Designing a minibinder against TsaE

The target is the tRNA threonylcarbamoyladenosine biosynthesis protein TsaE from an Acidobacteriota bacterium.

Target sequence: MRSACEFVTHNPAETHEVGRTLGKGLHGGEIVLLFGPLGAGKTVFVQGLAEGLGLRPEEVRSPAYTLINEHPGKVSLFHADLYRLSPESLVDLGLEEIYGDDQVVAVEWAERLEEAGWDLVDAVTVEIDCHPTEDETRMIMLNALVPQVS

Starting binder: MRERIREIIERQYEAYRELFERADERERRRLFRRLRANALIDVMAFLVALGLDPVGFIDEFDEEMRRRFGVR

The predicted pose of the binder on its target:
């Protein structure tokens, strides 16, 4: 069982707005996994997400050496970027330790989690693709899944 | 518009009904978060299909969730 929504955006401000719309609807306890190539707009989306949560989007930057940045608020945002992560380091990342009812975890380069065989069924996924010929156009797919009870 | 949002929420609840009835307290909280996320995305998809901007309806969605479930 799956819910999905697609957006077509034509500039970074529109991509930011999709993130803001999602963030406005999140109440804490969610994991948001972002997929897409370099330069697709994942960090711009997370800036929007932060704004929708009532945080300051201008403070959101791709994590560098820290791997995870915290943005505290009524609903806090933990922002992870897995681009530089080695496969051996995924086990030590501690994403499950920062899960909580009063926070959202946004993970850029979530492809690393799939490569490591992580179970992604409890997440909202955000896939951002670049239009093949229109430089600033993006296709953004939001998904949420329900795991089966056995 | 409010009635259509309610219908989407009810369809999601019906999809989870049996799982909720079998679940313990911890699993019910997890299932509710998923139900809410699915309902949110379905409402957004519905609004986009109508050519509307979903951001303007998130508060209405939240009100209907509170009405239906008595939560935040």

All structures and binding changes described here are computational predictions, not experimental observations.

In trial 1, binder variant D62→L is predicted to be affinity-enhancing and becomes the incumbent. The aspartate on helix 3 hydrogen-bonds to target H27, whereas leucine rests against G25 and H27, suggesting that this patch suits a nonpolar side chain. Binder R36 also trades hydrogen bonds with target G25 and H27 for one to the G28 backbone and a salt bridge with E30.

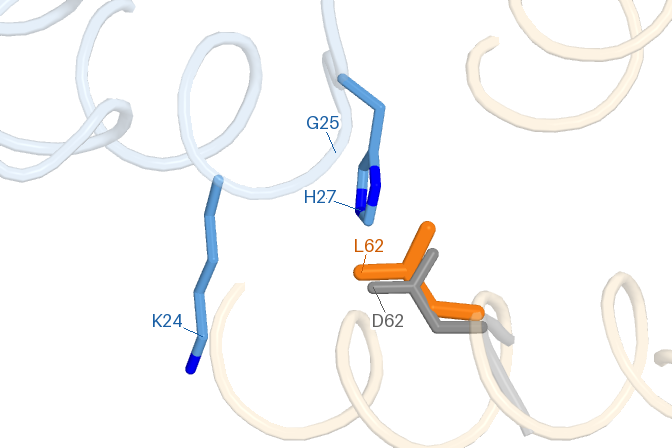
D62→L beside target K24, G25 and H27, with the old side chain gray, the new one orange and target residues blue. Here and below, any dashes link polar atoms that lie close in one sampled model; the description keeps to bonds found in a majority of the models.

Trial 2, Y16→W + L19→M + R36→N + V55→T, is predicted to reduce affinity compared with the incumbent. Binder positions 16 and 19 lose their hold on target V146, P147 and V149. Asparagine hydrogen-bonds to target G25 and H27 but gives up the E30 salt bridge, while threonine bonds to E17 and T21. The new hydrogen bonds apparently do not repay the lost packing and charge pairing.

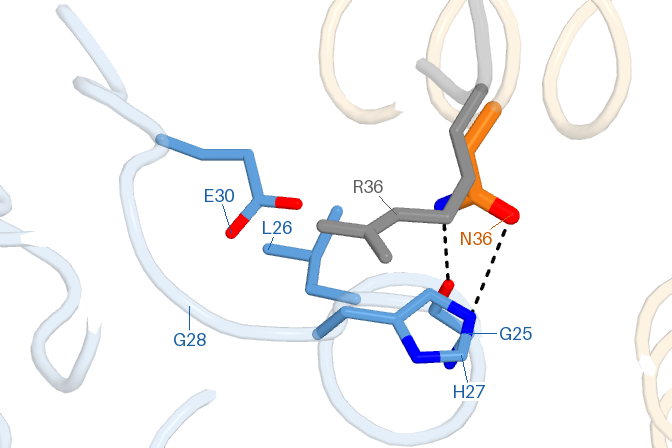
R36→N near target G25, H27, G28 and E30.

If the binder is given R17→K, as in trial 3, it is expected to bind worse. Neither side chain makes lasting contact with the target, so direct contacts do not explain the result, although binder R36 loses its links to target G28 and E30.

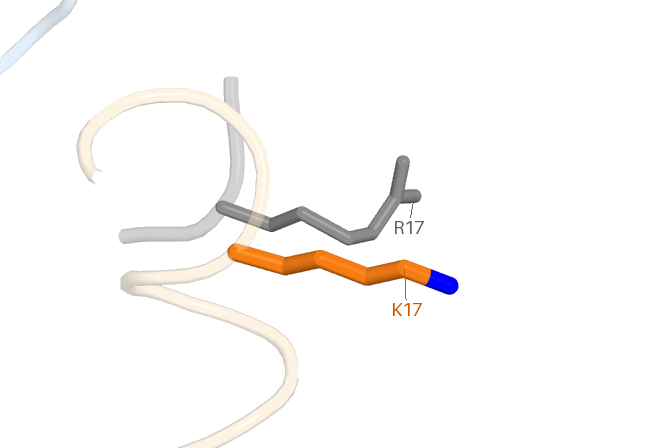
R17→K, with no target residue close enough to draw.

Trial 4 looks at R22→L + R33→H + R34→F + V55→D, and the predicted call is reduced binding. Binder position 22 leaves target V149, and positions 33 and 34 lose salt bridges to target D101 and D122. Those losses may outweigh the phenylalanine's packing along target A144 to P147. The new aspartate pairs with target R20 and K24 but also sits near the like-charged E17.

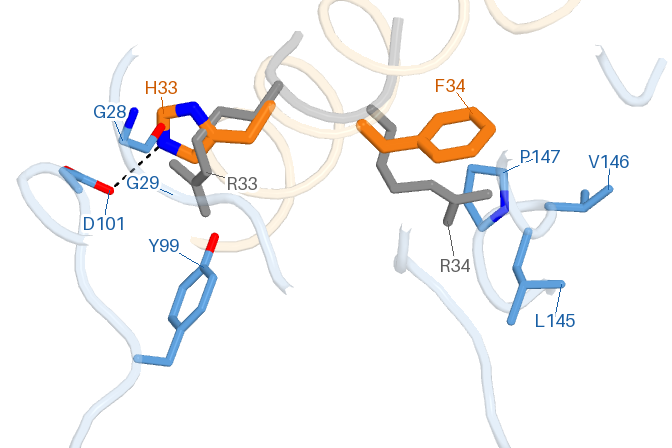
R33→H + R34→F near target G29, D101, L145 and P147.

With the incumbent as the baseline, L62→V in trial 5 lowers predicted affinity. Valine still touches target H27 but no longer reaches G25. Leucine's extra length seems to matter, even though binder I41 gains packing in this variant.

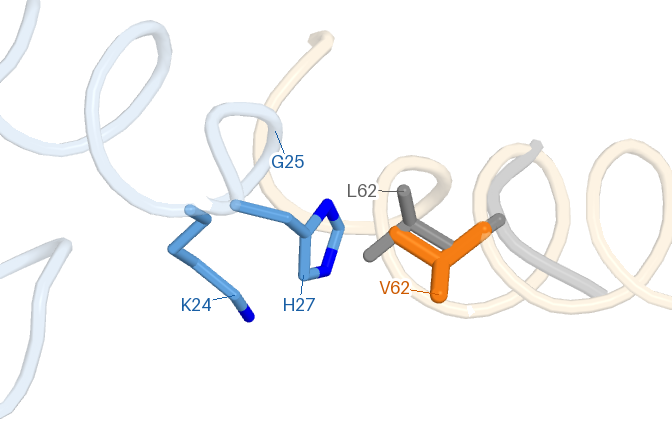
L62→V beside target K24, G25 and H27.

Trial 6 assesses Y16→F + A37→V + V55→E + R66→M, which is modelled to bind more strongly than the incumbent and replaces it. Glutamate keeps the old valine's contact with target T21 and adds salt bridges to R20 and K24, while binder D59 loses its own to K24. Position 37 goes from grazing target V124 to packing against V124 and E30. Phenylalanine retains the contacts with target V146 and P147, and position 66 stays off the interface. Charge pairing and a snugger fit are plausible causes, but neither is tested alone.

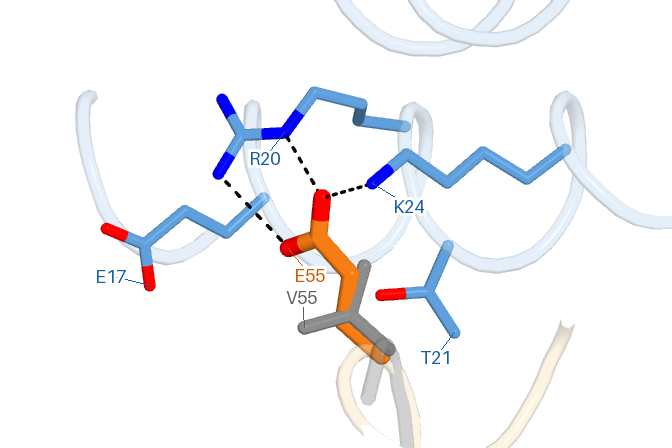
V55→E among target E17, R20, T21 and K24.

In trial 7, variant M44→I is computed to be roughly affinity-preserving and is not kept. Both hydrophobic side chains lie against target F7 and T21, apparently doing the same job.

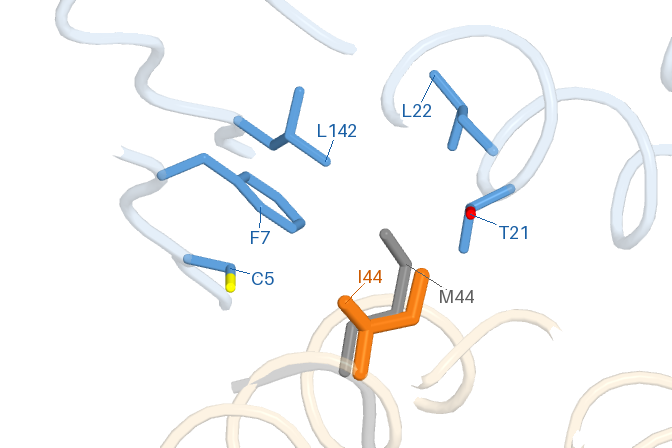
M44→I near target F7, T21 and L142.

Trial 8, E18→D + R36→Y + A45→I + E55→M, is predicted to reduce affinity sharply compared with the incumbent. No reliable bound structure emerges, so the new contacts are unknown. The substitutions remove the charges paired with target E30, R20 and K24, and isoleucine may crowd target C5 where alanine fits. Binder E18 only brushes target V149 beforehand.

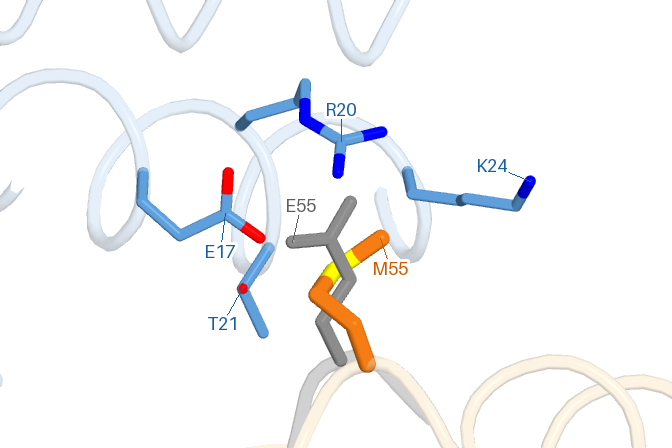
E55→M among target E17, R20, T21 and K24.

Given L40→F in trial 9, the binder is expected to bind about the same, and the incumbent stays. The ring extends leucine's contact with target G25 to T21 and L22. Binder M44 and E55 lose their packing on that threonine, so contact may simply be redistributed.

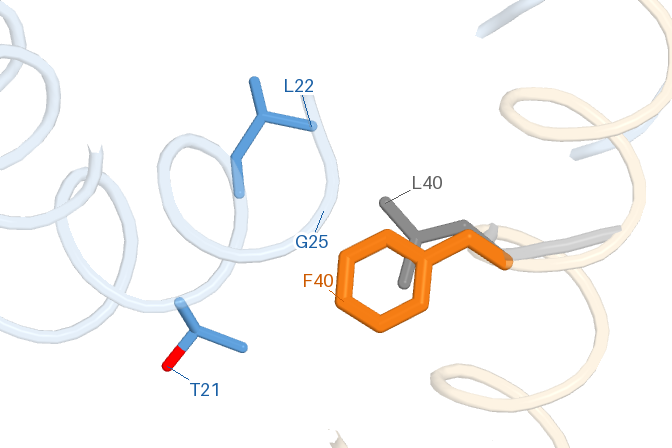
L40→F beside target T21, L22 and G25.

Trial 10 looks at R30→L + R36→Y + D42→E + L62→F, and the prediction is reduced binding. Salt bridges to target D122 and E30 disappear, as do the hydrogen bonds from binder positions 12 and 42 to target S3. Both new rings touch target H27, and tyrosine hydrogen-bonds to it and G25, but this seems insufficient compensation.

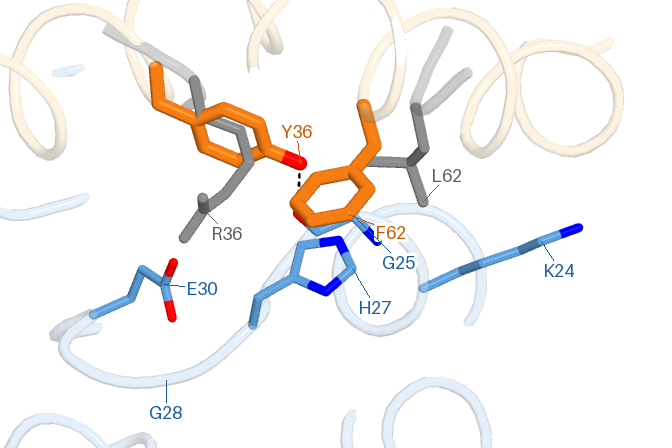
R36→Y + L62→F near target G25, H27 and E30.

With the incumbent as the baseline, A15→L + N38→A in trial 11 raises predicted affinity, and both are carried forward. Leucine packs against target M1 and V146, where alanine barely reaches V146. Binder position 38 keeps its backbone hydrogen bond to target S3 but sheds its other contacts, while binder I41 gains target C5 and L142. Added hydrophobic contact, closer seating of helix 2, or both could be responsible.

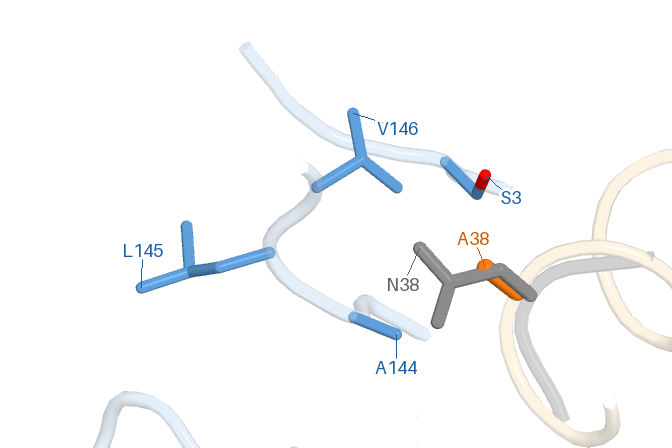
N38→A near target S3, A144, L145 and V146.

Trial 12 assesses F20→L, which is modelled to bind about as strongly as the incumbent and is not adopted. Neither side chain at this helix 1 position steadily touches the target.

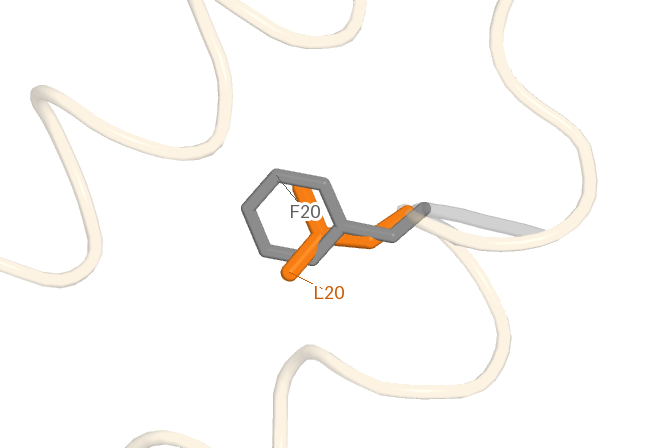
F20→L, with no target residue near enough to show.

In trial 13, variant L15→F + R34→D + L40→F + D42→E is predicted to be affinity-lowering. Aspartate puts a negative charge beside target D122, probably turning attraction into repulsion. Glutamate loses the hydrogen bond to target S3, and binder F15 keeps target M1 but not V146. L40→F again reaches target T21 and L22 and, being about neutral earlier, is a less likely cause.

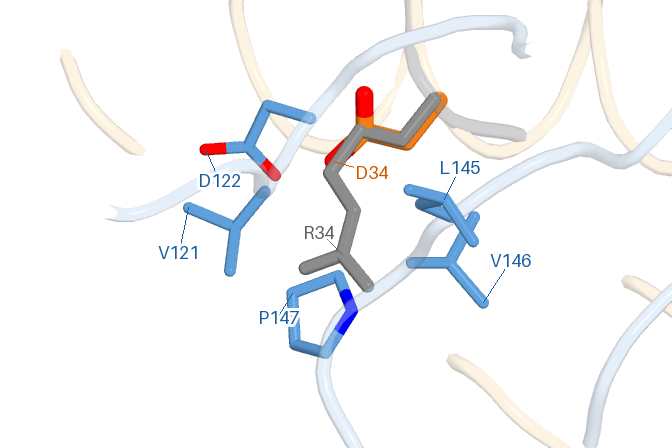
R34→D near target D122, L145 and V146.

Trial 14, L19→D + R30→E + R34→E + M44→W, is predicted to reduce affinity greatly compared with the incumbent. The charge reversals remove the salt bridges to target D122 and leave binder E34 near that acid, a likely penalty. Position 19 exchanges packing on target P147 for hydrogen bonds to S150. Tryptophan adds contact with target V18 and L22, but its own effect cannot be separated.

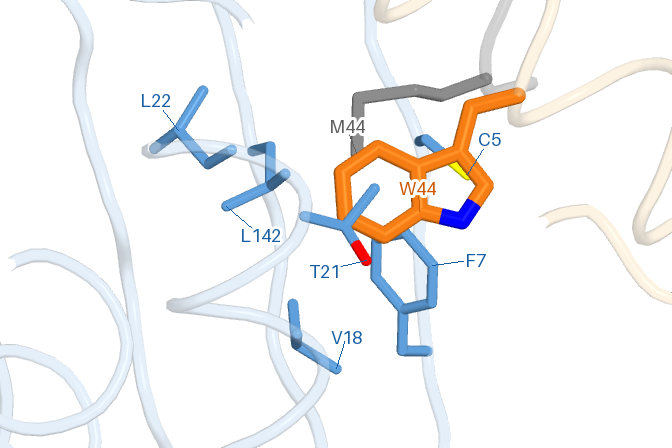
M44→W among target F7, V18, T21, L22 and L142.

If the binder is given F32→Y, as in trial 15, it is expected to bind much as before, and the incumbent stands. Neither ring holds a target contact, so the added hydroxyl seems to have little to offer.

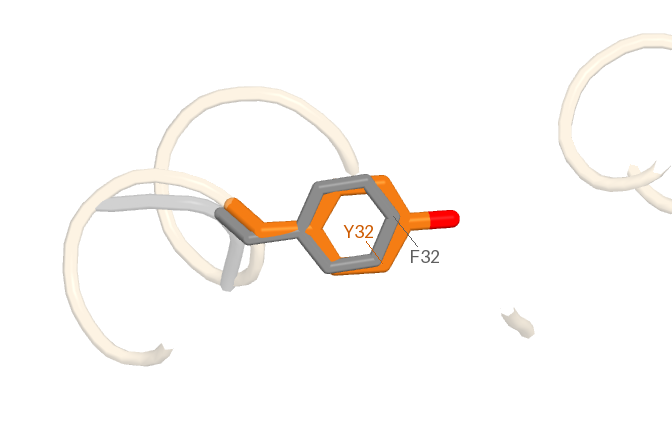
F32→Y, with no target residue within drawing distance.

Trial 16 looks at R29→K, and the predicted call is essentially unchanged binding, so arginine stays. Its salt bridge with target D101 fades to a glancing contact with lysine. The pairing may be dispensable because binder R33 also engages that aspartate.

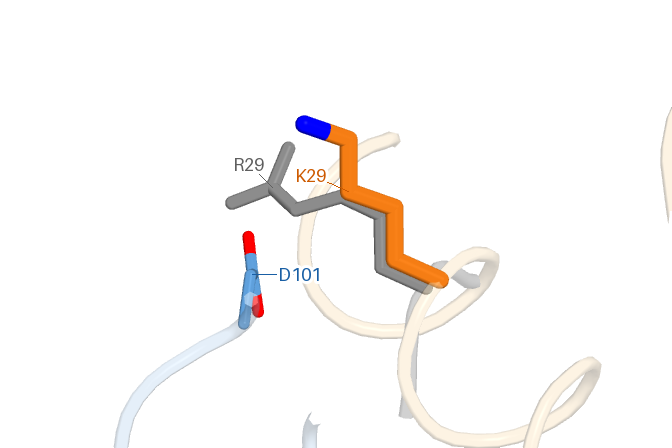
R29→K beside target D101.

Against the incumbent baseline, R29→K + R34→Y + I41→Y + D42→G in trial 17 lowers predicted affinity steeply. The variant cannot be placed on the target with confidence. Binder I41 normally nestles between target strand segments S3 to C5 and L142 to A144, where tyrosine may be too bulky. Removing the side chains that bond to target D122 and S3 could also contribute, whereas R29→K alone has little effect.

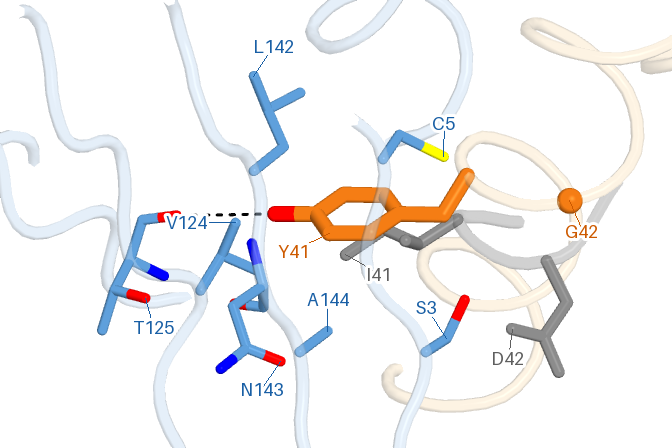
I41→Y + D42→G near target S3, C5, L142 and A144.

Trial 18 assesses D42→L, which is modelled to bind far less strongly than the incumbent. No dependable complex is obtained. Leucine's side chain cannot replace aspartate's hydrogen bond to target S3, and this single substitution suggests that the polar contact is an important anchor.

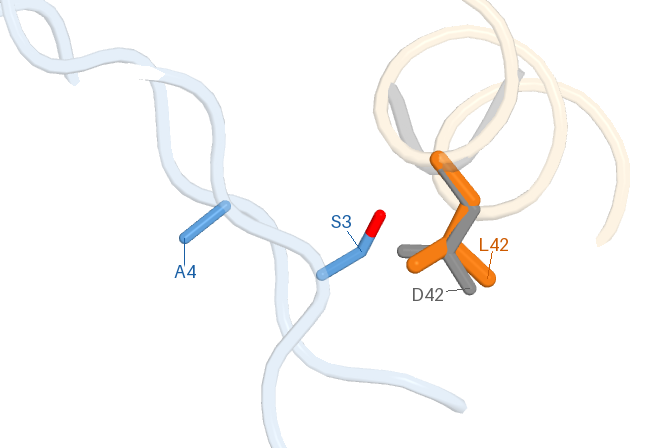
D42→L beside target S3 and A4.

The best design is the incumbent from trial 11, carrying A15→L + Y16→F + A37→V + N38→A + V55→E + D62→L + R66→M. It is predicted to bind far better than the starting binder, with a confidently modelled interface.

Final binder: MRERIREIIERQYELFRELFERADERERRRLFRRLRVAALIDVMAFLVALGLDPEGFIDEFLEEMMRRFGVR

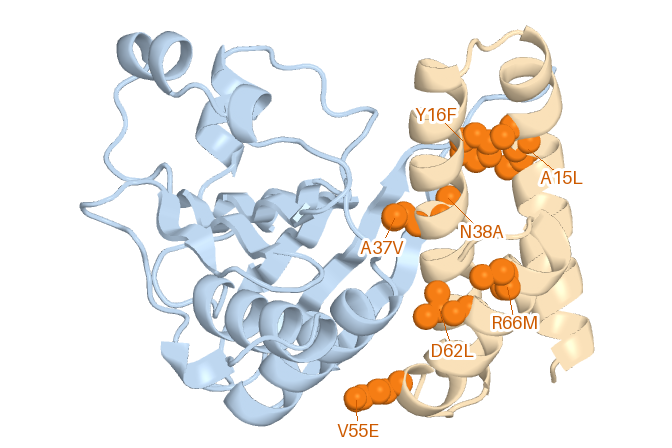
The final complex, with the target pale blue, the binder pale orange and side chains that differ from the start as orange spheres.

The predictions favor an interface centered on binder helix 2, with I41 against the target's strands, a hydrophobic methionine or isoleucine at 44 over target F7 and T21, and aspartate at 42 bonded to target S3. Every variant replacing that aspartate fares worse, though only leucine is tested alone. Binder arginines at 30, 33, 34 and 36 complement target D122, D101 and E30, while binder E55 suits target R20 and K24.

Around this core, the predictions favor nonpolar binder residues at 15, 16 and 19 against target V146 and P147, with valine at 37 and alanine at 38, all on the evidence of combined substitutions. Leucine is preferred to aspartate or valine at 62, although it has no steady target contact in the final model. The things to avoid are acidic side chains facing target D122, loss of the hydrogen bond from binder D42 and, more tentatively, extra bulk at binder positions 41 and 45.